Side-chain replacements in a nanobody designed against dynein light chain roadblock

The target is dynein light chain roadblock from Bilateria, with the sequence: MAEVEETLKRIQSQKGVQGIIVVNSEGIPIKSTVDNSTTMQYAGLMHNLIMKARGTVRDIDPQNDLTFLRIRSKKNEIMVAPDKDYFLIVIQNPTE

The starting nanobody, numbered sequentially along the chain rather than by an antibody scheme, is: QVQLVESGGGLVQAGGSLRLSCAASGYTDNYLIMGWFRQAPGKEREGVAAMILKMGLLLYADSVKGRFTISRDKGKNTVYLQMDSLKPEDTATYYCAALVPTSSDKTTVHWGQGTQVTVSS

All structures and binding outcomes described here come from prediction, and none has been measured.

The first step, D105L in the binder's CDR3, is predicted to be neutral. The aspartate only grazes target I30 and Y86, and the leucine sits just as loosely beside target N24 and I30. Binder S104 gains a backbone hydrogen bond to target N24, while binder L99 leaves target L8. The starting design is retained.

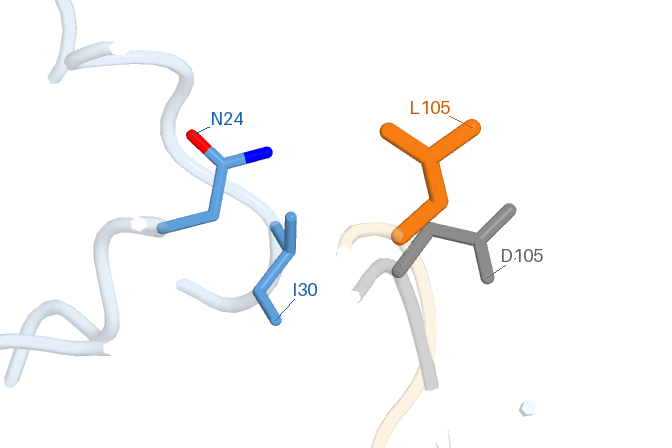
D105L beside target N24 and I30, with the old side chain in gray, the new one in orange and target residues in blue. These views use one predicted model apiece and draw its polar contacts as dashes; only those that persist from model to model count as bonds in the text.

With T107L, also in CDR3, the modelled interaction gets stronger. Threonine rests against target I30, whereas leucine reaches target V4, V22 and K31. A longer nonpolar side chain probably suits the two valines and the aliphatic stem of the lysine. Elsewhere, binder F37 gains target R10 and binder L32 draws back from target V22. T107L is carried forward.

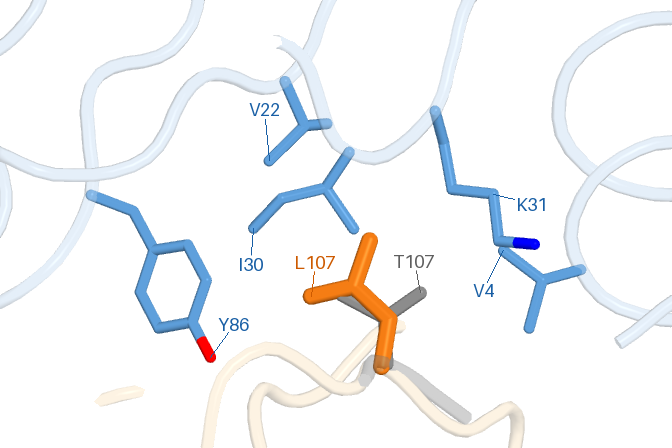
T107L with target V4, V22, I30, K31 and Y86.

The CDR3 replacement P101I makes no appreciable difference to predicted binding. Proline and isoleucine both lie against target Y86, so one nonpolar contact substitutes for another. Binder A50 and L99 lose their contacts with target I11 and V4, respectively, and the replacement is not kept.

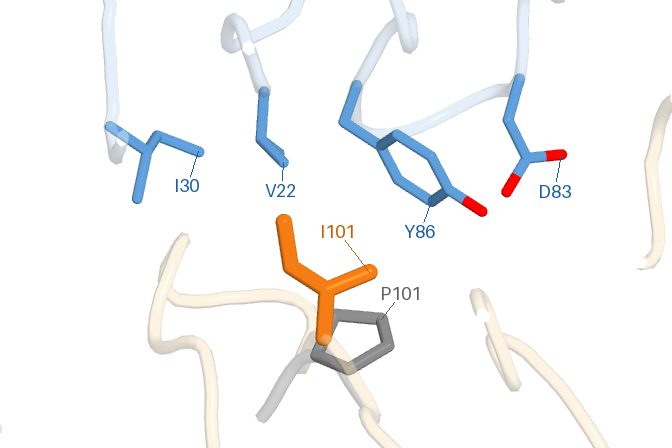
P101I with target V22, I30, D83 and Y86.

Combining N30G in CDR1 with D105L is predicted to be deleterious. Neither asparagine nor glycine at binder position 30 holds a steady contact with the target. In the best design so far, D105 forms a hydrogen bond to target N24, which leucine trades for a glancing approach to N24 and I30. That loss or a more flexible CDR1 could be responsible, and the pair is set aside.

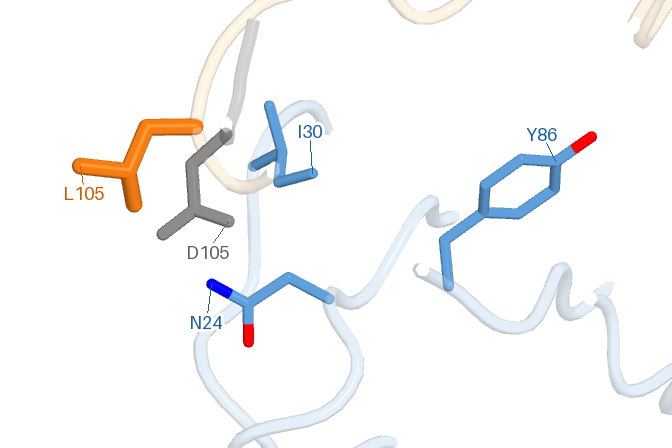
D105L with target N24, I30 and Y86.

I52N, in CDR2, is predicted to be strongly deleterious. The isoleucine lies against V90 on a target strand, and with asparagine the nanobody can no longer be placed reliably. A polar amide is presumably a poor partner for this hydrophobic surface. I52 stays.

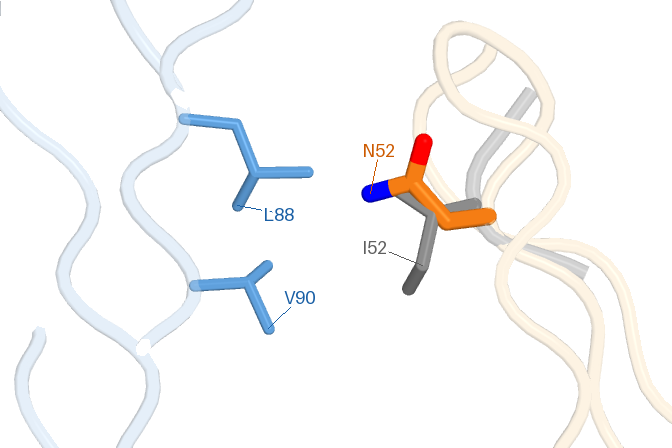
I52N with target L88 and V90.

When L32R in CDR1 is joined by L107K and V109L in CDR3, the modelled interaction gets much weaker. Beforehand, binder L32 skims target V22 and D83, L107 meets target V4, V22 and K31, and V109 lies along target helix residues E3, V4 and T7. The variant has no dependable binding orientation. Bringing positive charges to largely nonpolar sites is a plausible cause, but no single replacement can be blamed, and none is kept.

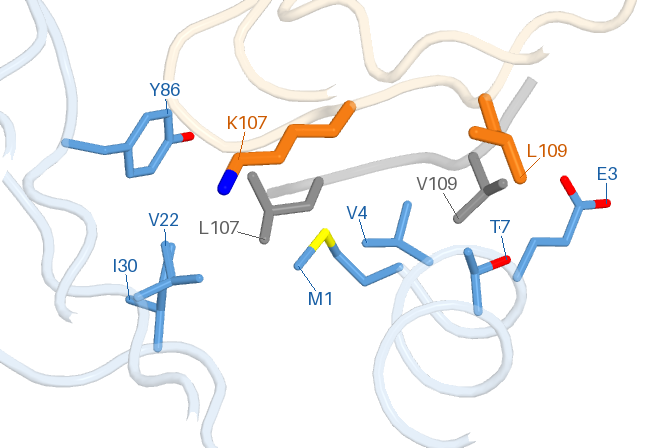
L107K and V109L with target residues including E3, V4, T7, V22 and I30.

The prediction for L57W in CDR2 is also strongly deleterious. Tryptophan touches the same target residues as leucine, namely M79, V90 and Q92, but binder A50 loses target I11 and binder M55 loses target L88. The bulky indole may hold its neighbours away from the surface, so the leucine remains.

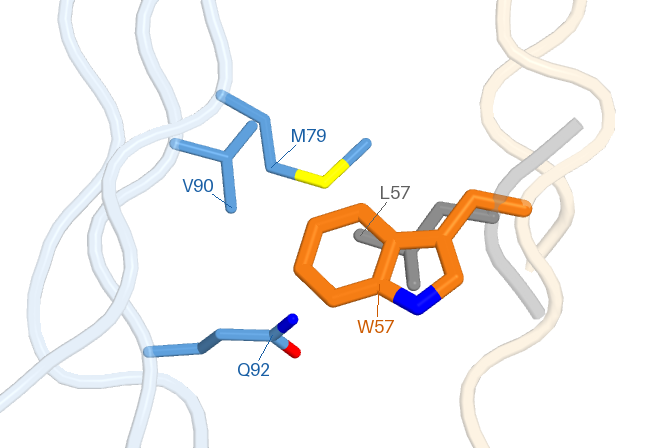
L57W with target M79, V90 and Q92.

The next step, I52L, is predicted to be deleterious. Leucine keeps the contact with target V90 and adds L88, yet binder F37 and A50 part from target T7 and I11 on the helix. Taken with I52N, this suggests that the position depends on the shape of isoleucine as well as its hydrophobicity. The replacement is discarded.

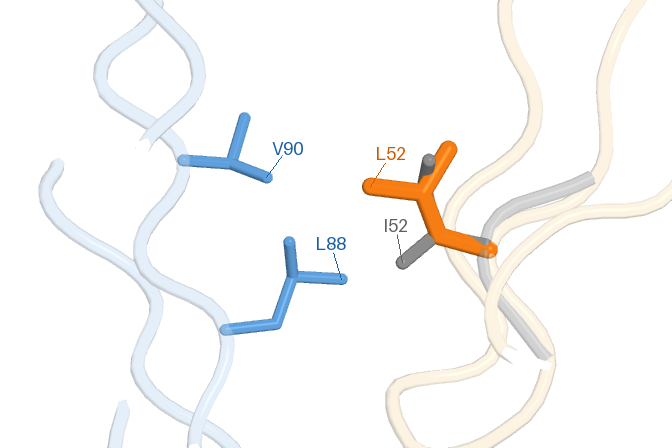
I52L with target L88 and V90.

A50R and L59F in CDR2, made together with L107N, leave the modelled interaction far weaker. The original alanine touches target I11, L59 touches target Q14 and V17, and L107 occupies its site by target V4, V22 and K31. New contacts cannot be assigned because the variant's placement is uncertain. Crowding, the added charge or the loss of nonpolar packing could each contribute, and all three replacements are dropped.

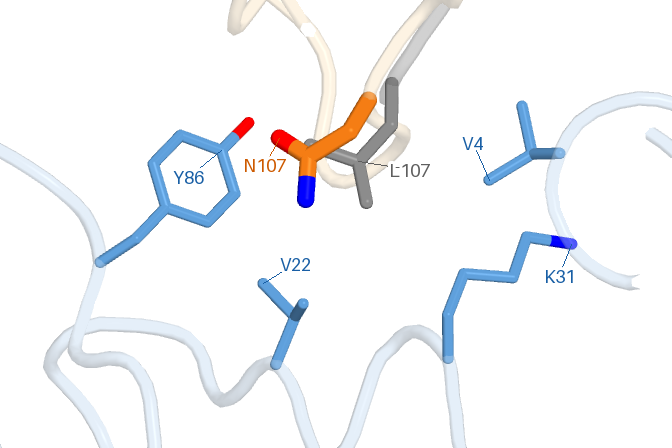
L107N with target V4, V22, K31 and Y86, with the variant laid onto the earlier design's pose.

With L32N alone, the modelled interaction gets weaker. The leucine is only marginally in contact with target V22 and D83, as is the asparagine with target Y86 and L88. However, binder I33 shifts from target I11 to L88, and binder I52 and L57 both lose target V90. L32 may therefore help to position its neighbours, and it is retained.

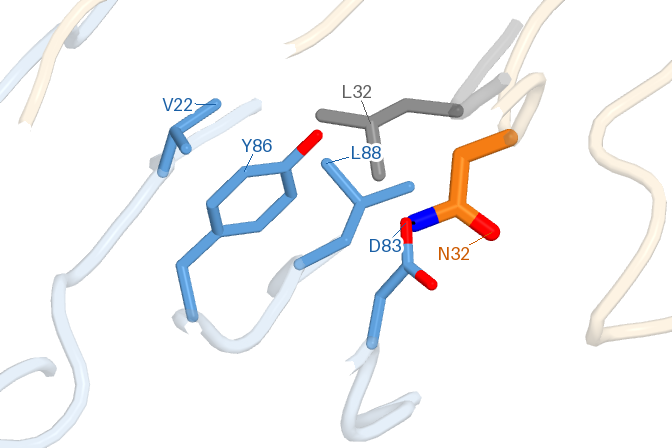
L32N with target V22, D83, Y86 and L88.

S104G in CDR3 is predicted to be neutral. The serine's backbone hydrogen bond to target Y86 disappears, and glycine makes no lasting contact. Binder D105 settles against target N24 and I30, while binder I52 loses target V90. These changes may offset each other, and the best design so far is unchanged.

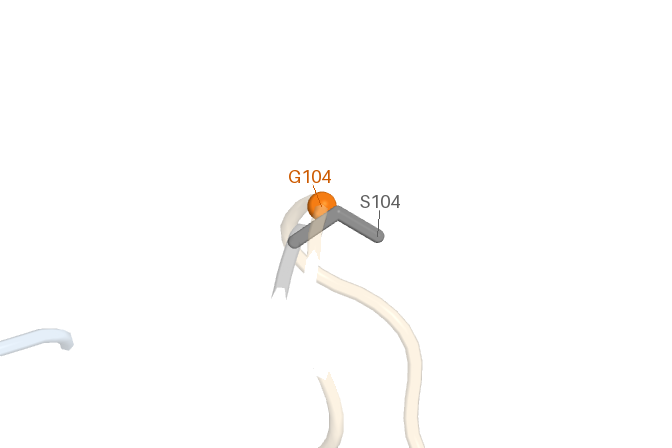
S104G, with no target residue close enough to be drawn.

Pairing I33F in CDR1 with P101E is predicted to be highly deleterious. Phenylalanine keeps target I11 and adds L8. Glutamate touches target D85 and Y86, but brings its negative charge close to D83 and D85, where repulsion is likely. Binder D105 exchanges its hydrogen bond to target N24 for a backbone bond to Y86, binder L107 leaves target K31, and the backbone bond between binder Y60 and target K15 is lost. The two effects cannot be separated, and neither replacement is kept.

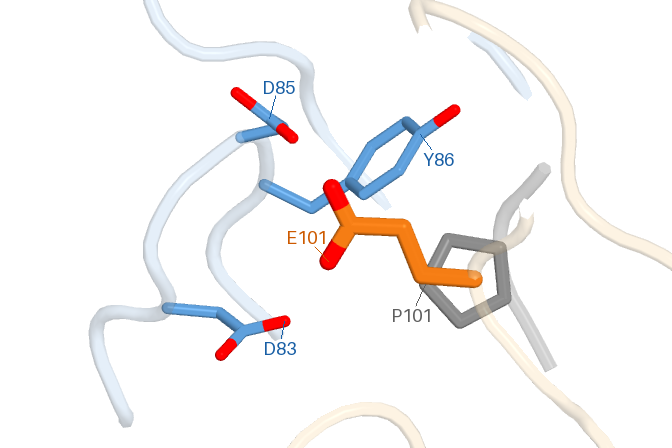
P101E with target D83, D85 and Y86.

The modelled interaction gets weaker with A50L. Like alanine, leucine touches target I11, but binder L57 loses target V90 and binder Y60 loses its backbone bond to target K15. A bulky, branched side chain here may disturb the seating of CDR2. The alanine stays.

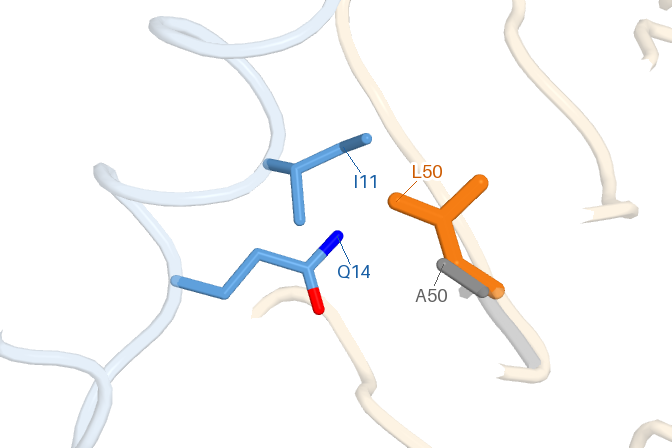
A50L with target I11 and Q14.

L59V together with V109L is predicted to be deleterious. The shorter valine at binder position 59 keeps target Q14 but no longer reaches V17, and leucine at position 109 keeps target E3 and T7 but loses V4. Each thus gives up a hydrophobic partner, and the bond from binder Y60 to target K15 also goes. Either replacement could account for the result, and both are dropped.

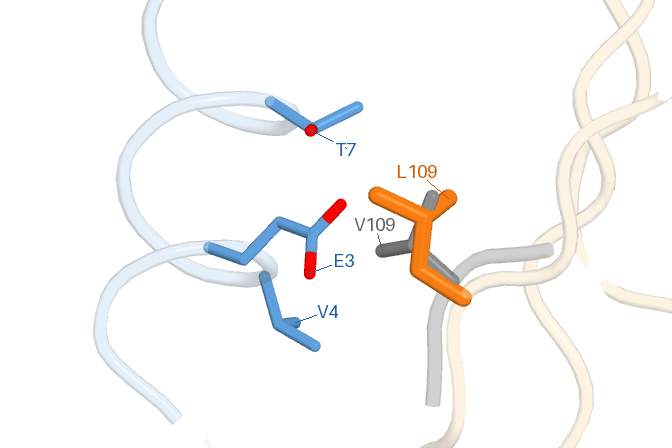
V109L with target E3, V4 and T7.

L107F weakens the modelled interaction. The ring retains target V4 and V22 and exchanges K31 for I30 and Y86. Meanwhile, binder A50 loses target I11 and binder D105 loses its hydrogen bond to target N24. With threonine and phenylalanine both faring worse, a medium-sized aliphatic side chain appears to fit best, and L107 remains.

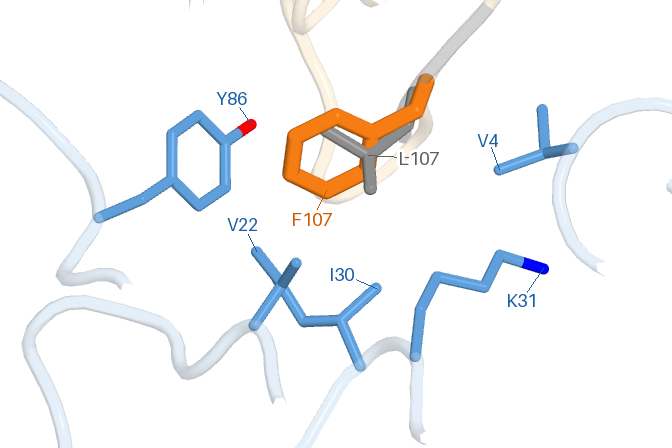
L107F with target V4, V22, I30, K31 and Y86.

The combination of A50V and L57S is predicted to be deleterious. Valine preserves the contact with target I11, but serine only brushes target M79, where leucine covers M79, V90 and Q92. The hydrogen bonds from binder Y60 to target K15 and from binder D105 to target N24 are also lost. Reduced packing at position 57 is a reasonable explanation, although the valine may contribute. Neither is adopted.

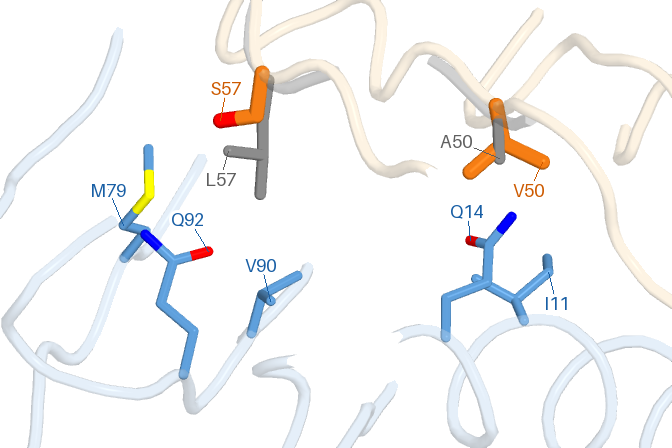
L57S and A50V with target I11, Q14, M79, V90 and Q92.

Made together, P101I and D105L are predicted to be beneficial. Isoleucine maintains the contact with target Y86, and L105, in place of the aspartate's hydrogen bond, now nestles against target N24, I30, D85 and Y86. Binder K54 gains packing against target D83, although binder F37 loses target T7 and I11. Each replacement was neutral alone, D105L on the starting design, so I101 may reshape CDR3 in a way that lets the leucine settle. Both are carried forward.

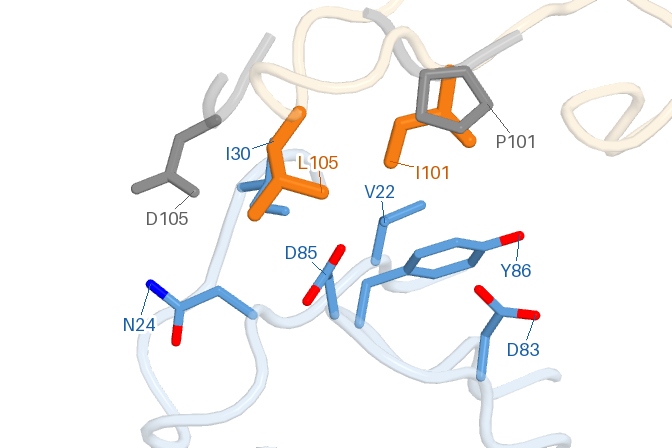
D105L and P101I with target V22, N24, I30, D83, D85 and Y86.

With A50Q and M55F in CDR2 and T108L in CDR3, the modelled interaction gets stronger. The alanine is by now only loosely near target I11 and Q14, whereas glutamine lies against I11 and forms a hydrogen bond to Q14. Phenylalanine takes over the methionine's contacts with target F68, M79, V80, A81, L88 and V90, and its rigid ring may fill this hydrophobic patch more fully. Position 108 only grazes target V4 with either side chain. Binder F37 regains target I11 and binder K54 gains target Y86, while binder Y60 loses a backbone bond to target Q14. All three replacements are kept.

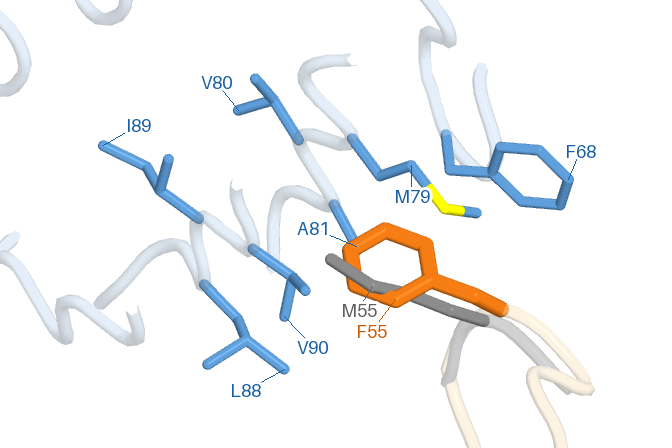
M55F with target F68, M79, V80, A81, L88, I89 and V90.

The reversion Q50A is predicted to be neutral. Alanine gives up the hydrogen bond to target Q14 and the close contact with I11, while binder L59 moves against Q14. The preceding gain therefore probably comes from M55F, T108L or both, with F55 the likelier source given its position. The best design so far retains Q50.

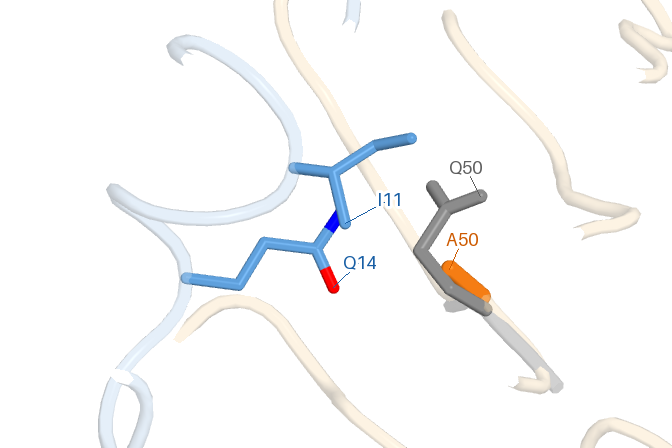
Q50A with target I11 and Q14.

The best design overall carries A50Q, M55F, P101I, D105L, T107L and T108L. It is predicted to bind much more strongly than the starting nanobody, and its interface is modelled with confidence. Its sequence is: QVQLVESGGGLVQAGGSLRLSCAASGYTDNYLIMGWFRQAPGKEREGVAQMILKFGLLLYADSVKGRFTISRDKGKNTVYLQMDSLKPEDTATYYCAALVITSSLKLLVHWGQGTQVTVSS

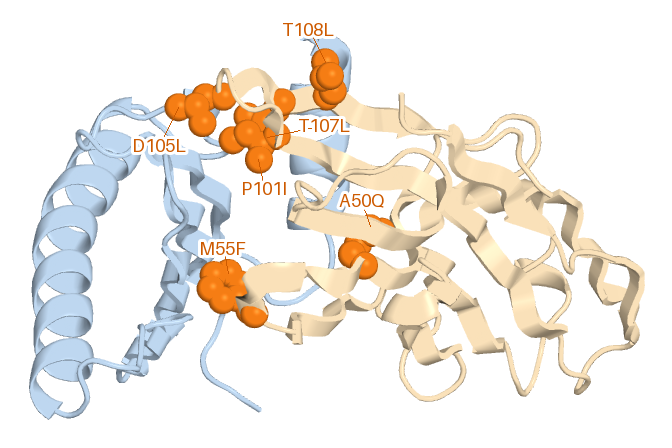
The final complex, with the target in pale blue, the binder in pale orange and side chains that differ from the start as orange spheres.

The predictions favor a binder that covers this target with closely fitted nonpolar side chains. On the target's strands, CDR2 supplies isoleucine at 52 against V90, leucine at 57 against M79 and Q92, leucine at 59 against V17, and a large hydrophobic residue at 55, here phenylalanine, across the patch formed by F68, M79, V80, A81, L88 and V90. In CDR3, the preference is for leucine at 107 by target V4 and K31, and for isoleucine at 101 paired with leucine at 105 around target Y86. Binder I33, F37, L99 and V109 line the target helix, and binder L32 is best left as leucine. Polar contacts complete the interface, including a salt bridge from binder K54 to target D83 and hydrogen bonds from binder R45 and W111 to target R10 and E3. Binder position 50 accepts alanine or glutamine.

The predictions disfavor asparagine at binder positions 32 and 52, leucine at 50 and 52, tryptophan at 57 and phenylalanine at 107. Less certainly, because the evidence comes from combined replacements, they argue against shortening binder L57 or L59, placing charged or polar groups at 107, and putting an acidic side chain near target D83 and D85.